# Tuning a minibinder against a DUF192 protein

The target is a DUF192 domain-containing protein from Spirochaetota, possibly one domain of a longer chain. Its binding site centers on an exposed loop that includes Arg56, Ala58 and Trp60, flanked by the region around Asn32 and another loop spanning Glu90 to Pro94.

Target sequence: MDKPNPTLPTLTLTSGSVKVEVEVADEELERNRGLMFRKTLEDGKGMLFVFDKDERVAFWMKNTSLPLSIAYLGADGTIYQILDLVPFSEEARPSERSVRYALEVPQGWFCRVGLGVGSKFEMPLKR

Starting binder: MEDKLDFPIEHGGAKNENVKNLTKKQLKSFIKVFEDFLKDPDLSEEDREKTKKNKKMAEERLKKL

Co-folded model of the target and the binder:
């Protein structure tokens, strides 16, 4: 079906003074759909992907018009890796190690707010 | 029976994607990812076997293209 996710439950992630409001995709169908078919995503908003365990994952931009950046996160919320994603690209972009979360935001957002590899989000989710 | 990848590509993901629906370029991209995963010494035995199966399936399809 060529429809976006419904609006998913949200929470706020924090790293120091930086905040981002995220829709939480924690079920297989939600993660698979992601931000596909979405038309807009404001700075300070994003989608948090929650995996069932620490695992190697990959993302692509199939059916995704939004210019995005992705951060791959460990279970403690540490950013291990940040990638800029090319709209509509069907090239798989793998995590370099096992991760528990991925965070998609407007492209360049991490740099604009001063976050990078080694930055840490407070993760309010149960493990 | 079905030639579907069991691979956690998220965000429009290829998980359960039928290999016959993938282009040559997509198959090559996925095989490169599977090779990368297999180099990871921390990959669980379950995920290692799943990745080997996915890689073999993608490679066999690629030969037919």
């Amino acid at each position: 079906m060529d429809k976006p996710n419904p609006t998913l439950p949200t929470l706020t992630l924090t790293s120091g003074s930086v905040k981002v409001e995220v829709e939480v995709a924690d079920e297989e169908l939600e993660r698979n759909r992601g931000l596909m078919f979405r038309k807009t995503l404001e700075d300070g908003k994003g989608m948090l992907f929650v995996f069932d365990k620490d695992e190697r994952v990959a993302f692509w931009m199939k059916n995704t018009s939004l210019p995005l950046s992705i951060a791959y996160l460990g279970a403690d919320g540490t950013i291990y890796q940040i990638l800029d994603l090319v709209p509509f690209s069907e090239e798989a972009r793998p995590s370099e190690r096992s991760v528990r979360y991925a965070l998609e935001v407007p492209q360049g957002w991490f740099c604009r707010v001063g976050l990078g590899v080694g930055s840490k989000f407070e993760m309010p989710l149960k493990r | 029976m079905e030639d579907k990848l069991d691979f956690p590509i998220e965000h429009g993901g290829a998980k359960n994607e039928n290999v016959k629906n993938l282009t040559k370029k997509q198959l090559k991209s996925f095989i490169k990812v599977f090779e990368d995963f297999l180099k990871d010494p921390d990959l669980s035995e379950e995920d290692r076997e799943k990745t080997k199966k996915n890689k073999k399936m993608a490679e066999e399809r690629l030969k037919k293209l």

The 65-residue binder laid a loop, residues 7–12, along the target's Ala58–Trp60 segment, while its first helix covered the target's Ala92 and Pro94. None of these binders was made or tested, so all structures and binding effects are predictions. Each mutant was built on and compared with the best design so far, called the template.

## L43Y and D47K

Together, L43Y and D47K were computed to be unfavorable. Tyr43 packed against the target's Arg56, which leucine had only grazed, but reversing the charge at binder position 47 removed a salt bridge to the target's Lys53. That loss may have outweighed the new packing.

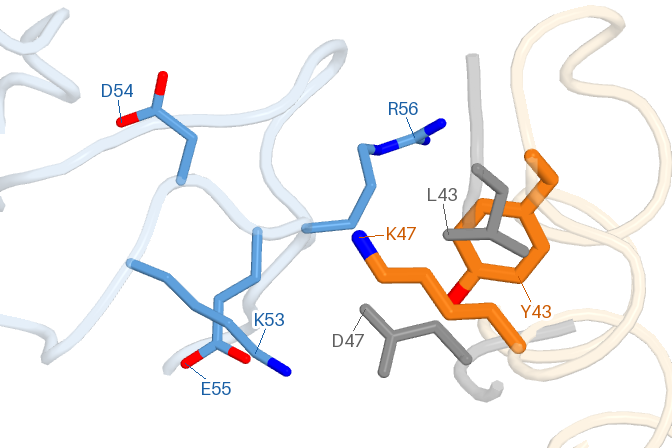
L43Y and D47K near Lys53 and Arg56, with old side chains gray, new ones orange and target residues blue. Here and below, any dashes link polar atoms that lie close in one sampled model; the description keeps to bonds found in a majority of the models.

## D40E

The calculation disfavored D40E. The binder's Asp40 had formed a salt bridge with the target's Arg56. Glutamate keeps the charge on a longer arm, but the mutant's placement was too uncertain to show what went differently.

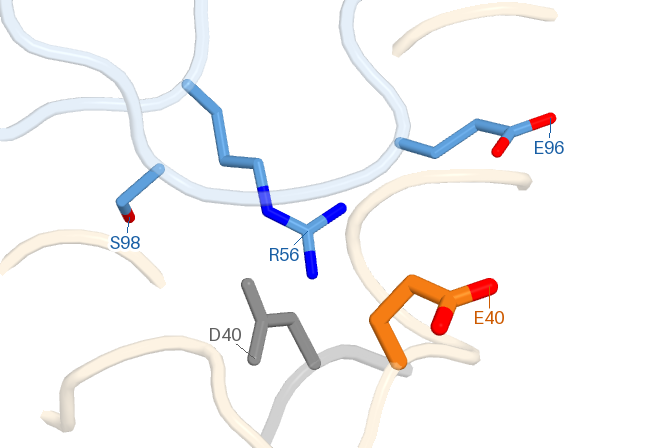
D40E with the target's Arg56, Glu96 and Ser98.

## K15Q and L43V

K15Q with L43V was predicted to weaken binding. The binder's Lys15 had rested against the target's Glu28, a complementary charge that neutral glutamine only brushed. Val43, like leucine, hardly reached the target's Arg56, making the lost lysine the likelier cause.

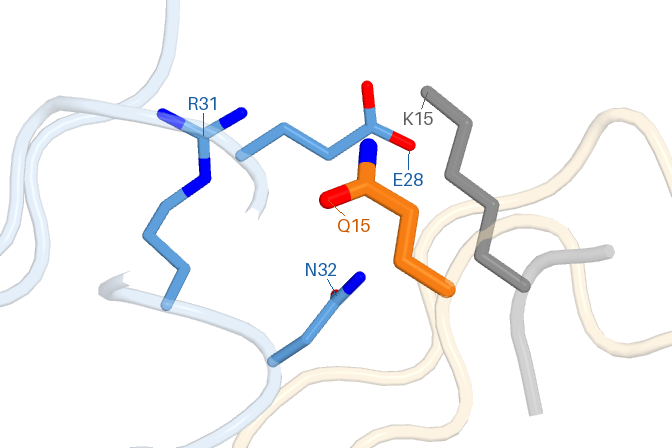
K15Q beside the target's Glu28, Arg31 and Asn32.

## I9L and E45K

The combination of I9L and E45K was favored by the calculation. Leu9 kept isoleucine's packing on the target's Ala58 and Trp60 and added Phe59, while binder position 45 had no lasting contact before or after. Leucine's different branching may fit better, though the changes were not separated. Both entered the template.

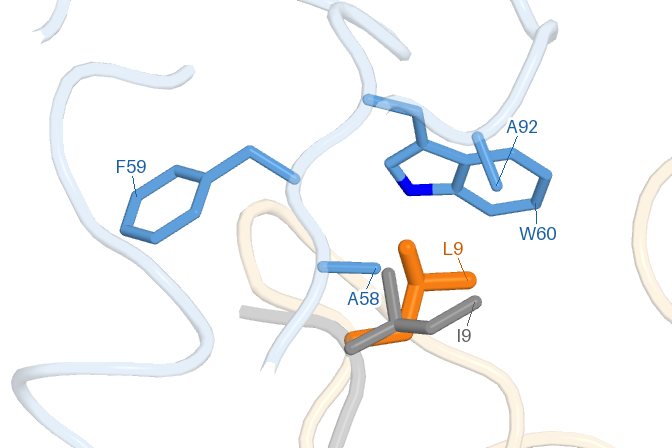
I9L against the target's Ala58, Phe59 and Trp60.

## E17A and D40E

Pairing E17A with D40E was computed to be unfavorable. This time the binder's Glu40 kept the salt bridge to the target's Arg56. Ala17 lost a faint contact with the target's Lys62, and the binder's Lys15 lost its salt bridge to the target's Glu28. Neither change can be blamed alone.

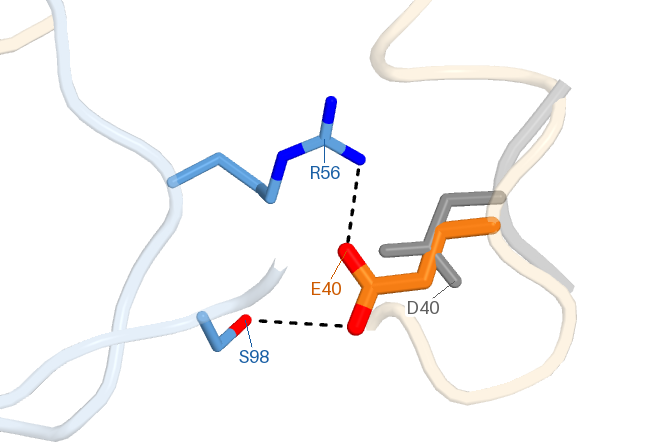
D40E near the target's Arg56 and Ser98.

## G13D

G13D made essentially no difference to predicted binding, and the template stayed. The binder's Gly13 had skimmed the target's Asn32, and aspartate only skimmed the target's Met1, leaving its charge without a clear partner.

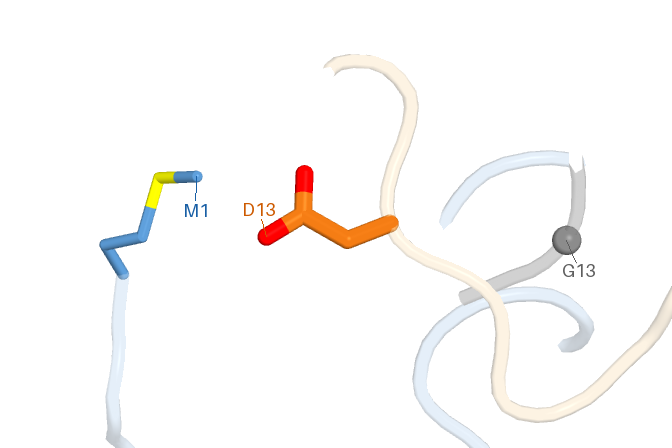
G13D near the target's Met1, with the old binder superimposed on the new pose.

## L9F and V33T

L9F plus V33T was predicted to weaken binding greatly. Leu9 had packed on the target's Ala58–Trp60 segment, and Val33 on the target's Ala92 and Pro94. The mutant could not be placed reliably, so crowding by phenylalanine and the polar hydroxyl of threonine remain only possible explanations.

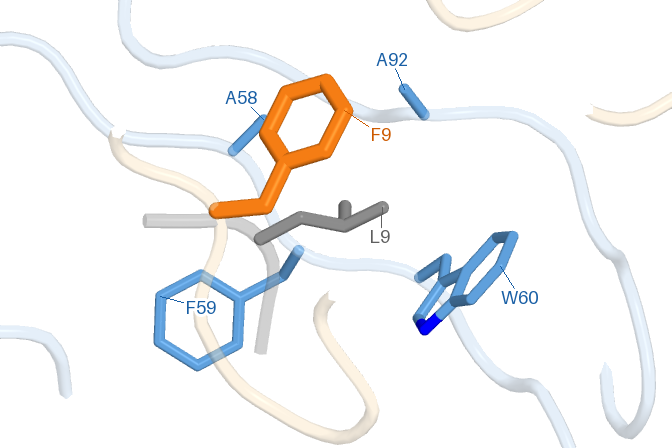
L9F with the target's Ala58, Phe59, Trp60 and Ala92.

## L9E

L9E was disfavored by the calculation. Glutamate left leucine's hydrophobic site and formed a salt bridge with the target's Arg31, also approaching the target's like-charged Glu55. The binder's Pro8 and Glu10 lost backbone hydrogen bonds to the target's Ala58 and Trp60, respectively, suggesting that the loop had slipped out of register.

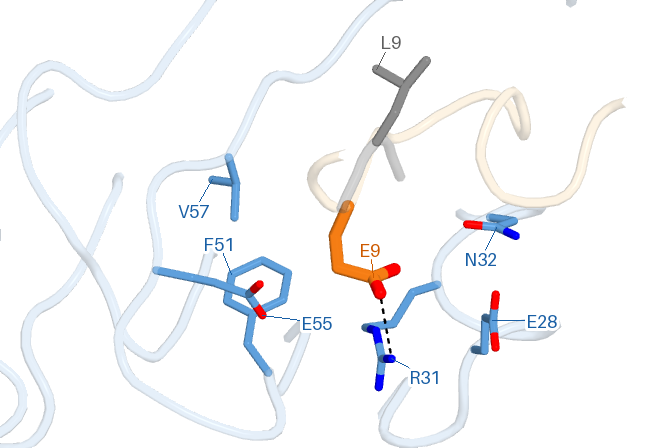
L9E near the target's Arg31, Phe51 and Glu55, with the old binder superimposed on the new pose.

## G12L

For G12L, the computed effect was unfavorable. The binder's Gly12 had made a backbone hydrogen bond with the target's Asn32; leucine's backbone bonded to the target's Trp60 instead. The binder's Leu9 and Glu10 both lost contacts with that tryptophan, so this stretch probably needs glycine's small size or flexibility.

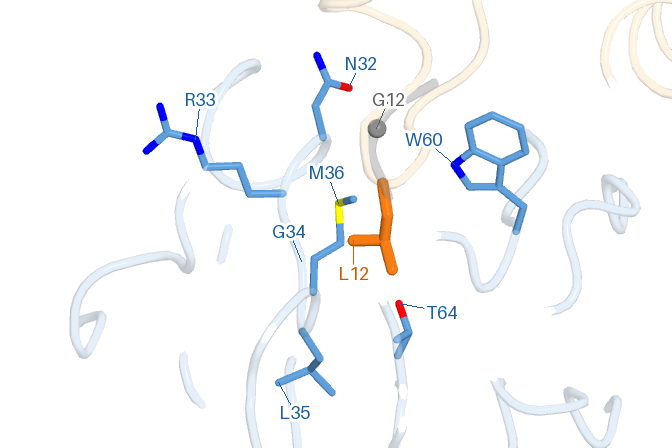
G12L among the target's Asn32, Met36 and Trp60.

## Q26E

Q26E was predicted to weaken binding. The binder's Gln26 had packed on the target's Trp60 and hydrogen-bonded to its Glu90. Glutamate kept the tryptophan contact but replaced a hydrogen bond donor with a negative charge, which probably repelled Glu90.

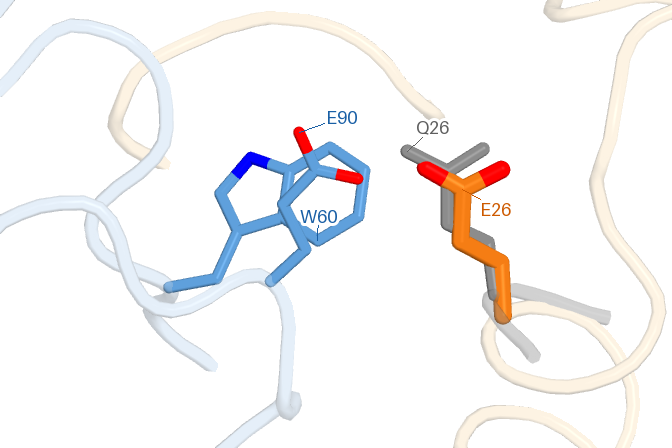
Q26E beside the target's Trp60 and Glu90.

## P8T and E10G

The calculation strongly favored P8T with E10G, and both were carried forward. Thr8 kept proline's contacts with the target's Val57 and Ala58, adding packing on its Phe51 and a hydrogen bond to its Glu55. Gly10 gave up glutamate's side-chain contacts, including a salt bridge to the target's Arg31, but retained backbone bonds to the target's Ala58 and Trp60.

The binder's His11 also gained a backbone bond with the target's Arg31. Removing a side chain may have let the loop settle closer, although the credit belongs to the pair.

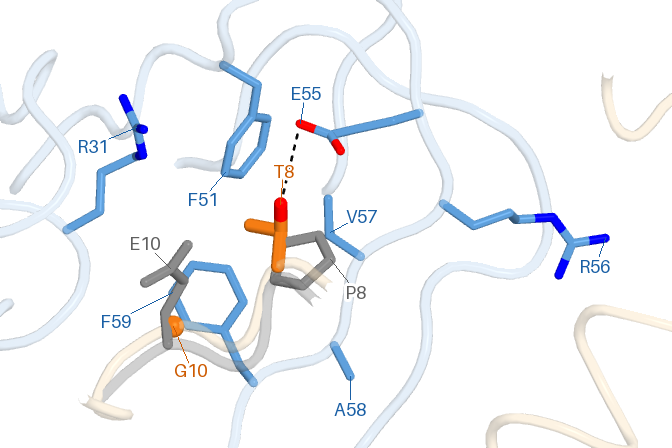
P8T and E10G near the target's Arg31, Phe51, Glu55 and Ala58.

## N16D

N16D was predicted to strengthen binding and joined the template. The binder's Asn16 had made no stable contact, whereas aspartate packed on the target's Trp60 and formed a salt bridge with its Lys62. Adding a charge to a similar shape apparently recruited the lysine.

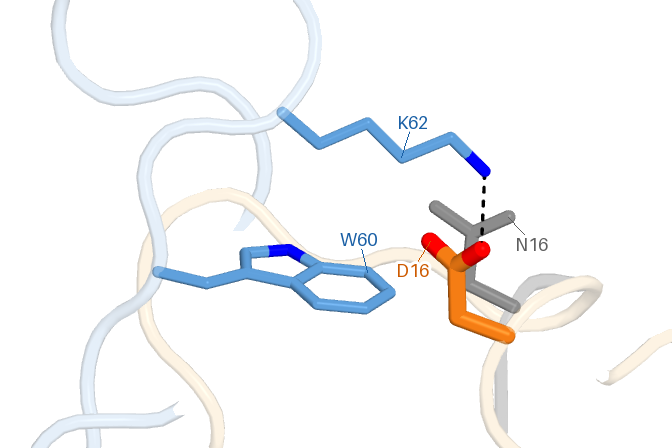
N16D with the target's Trp60 and Lys62.

## F37W

F37W was computed to be about neutral and was not kept. Like the binder's Phe37, tryptophan packed on the target's Arg56, Val57 and Pro94, and it added a hydrogen bond to the target's Ser95 backbone. However, the binder's Asp36 and Asp47 lost their salt bridges, perhaps cancelling that gain.

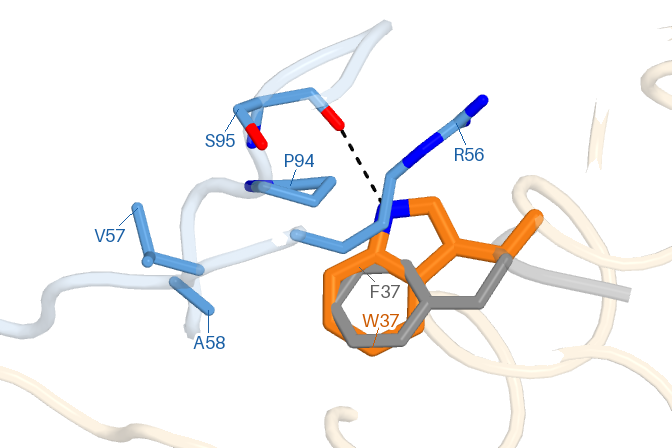
F37W against the target's Arg56, Val57, Pro94 and Ser95.

## F37E

The calculation disfavored F37E. Glutamate formed a salt bridge with the target's Arg56 but abandoned its Val57 and Pro94, and the binder's Val33 lost contact with the target's Ala92. The same salt bridges disappeared as with tryptophan, so the missing hydrophobic packing probably made the difference.

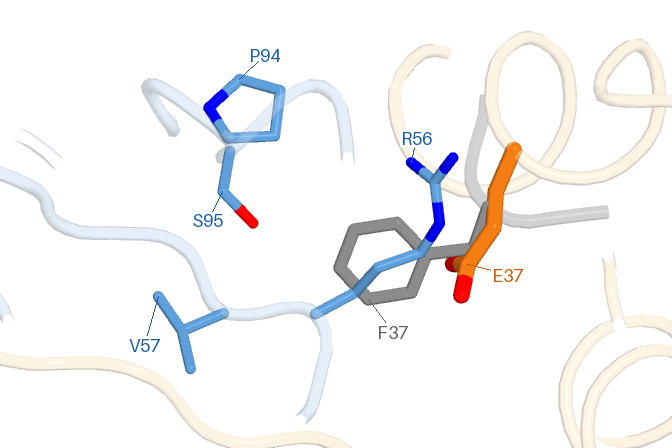
F37E near the target's Arg56, Val57 and Pro94.

## T8I and L9Y

T8I with L9Y was computed to be highly unfavorable. Ile8 lost threonine's hydrogen bond to the target's Glu55 and its packing on the target's Phe51. Tyr9 left leucine's site for the target's Arg31 and Phe51, much as glutamate had, and the binder's Gly10 lost its backbone bond to the target's Trp60. Either change could have dislodged the loop.

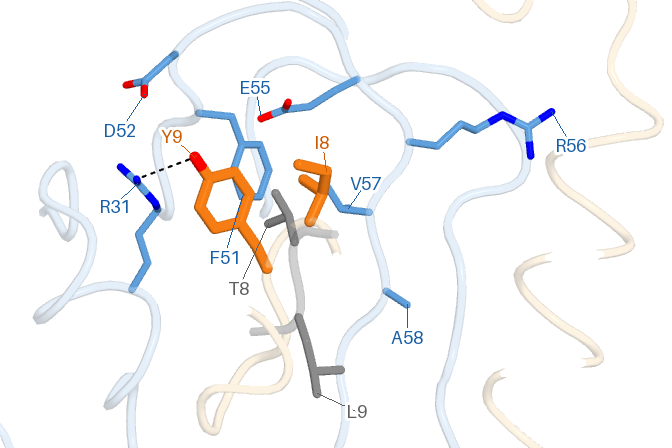
T8I and L9Y near the target's Arg31, Phe51, Glu55 and Val57.

## E17R

E17R was favored by the calculation and became the template. The binder's Glu17 had sat near the target's similarly charged Glu28. Arginine removed that likely repulsion and hydrogen-bonded to the target's Asn32, and both effects may have helped.

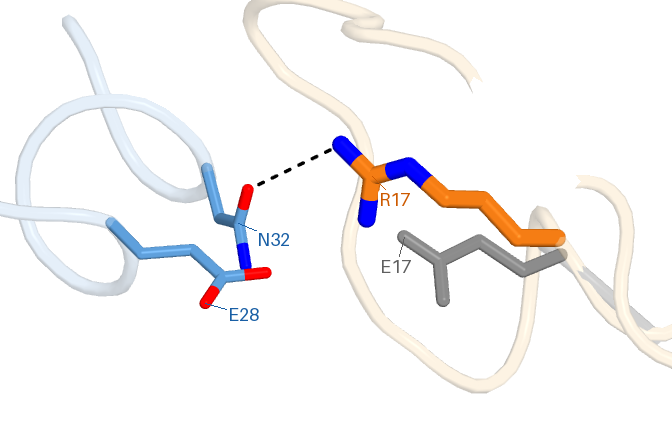
E17R beside the target's Glu28 and Asn32.

## The resulting binder

The best design carried P8T, I9L, E10G, N16D, E17R and E45K. Its interface was modelled with confidence, and the calculation favored it by a wide margin over the starting binder.

Final binder: MEDKLDFTLGHGGAKDRNVKNLTKKQLKSFIKVFEDFLKDPDLSKEDREKTKKNKKMAEERLKKL

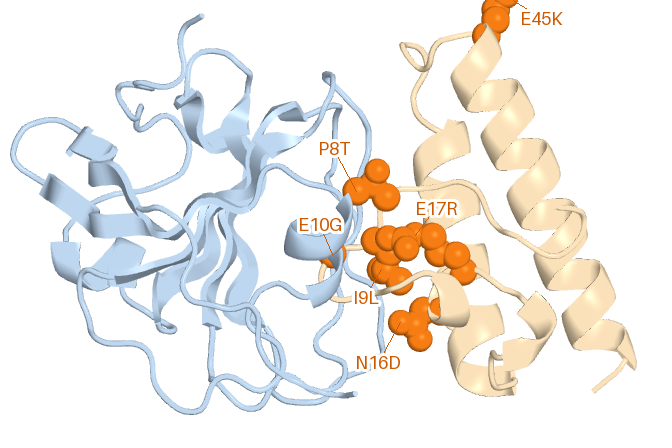
The final complex, with the target pale blue, the binder pale orange and changed side chains as orange spheres.

## What this target wants

The predictions favor a binder loop whose backbone pairs with the target's Ala58, Trp60 and Asn32. The preferred version had a small hydrogen-bonding threonine at 8, an aliphatic leucine at 9 and glycines at 10 and 12. The binder's His11, never varied, hydrogen-bonded to the target's Thr64 and Glu104. Acidic or aromatic residues at 9 and a bulky one at 12 look best avoided, though the aromatics were only tried alongside other changes.

On the binder's first helix, the models favor an aromatic at 37 over the target's Val57 and Pro94, accompanied by the nonpolar Phe30 and Val33. Position 26 suited a neutral hydrogen bond donor, rather than an acid, facing the target's Glu90.

Around the edge, the predictions favor the binder's Asp16 against the target's Lys62 and its Arg17 by the target's Asn32. They also support keeping the binder's Asp40 against the target's Arg56 and, less certainly, Asp47 against the target's Lys53. Avoid trading hydrophobic packing or backbone pairing for a salt bridge, an exchange the calculation disfavored at binder positions 9 and 37.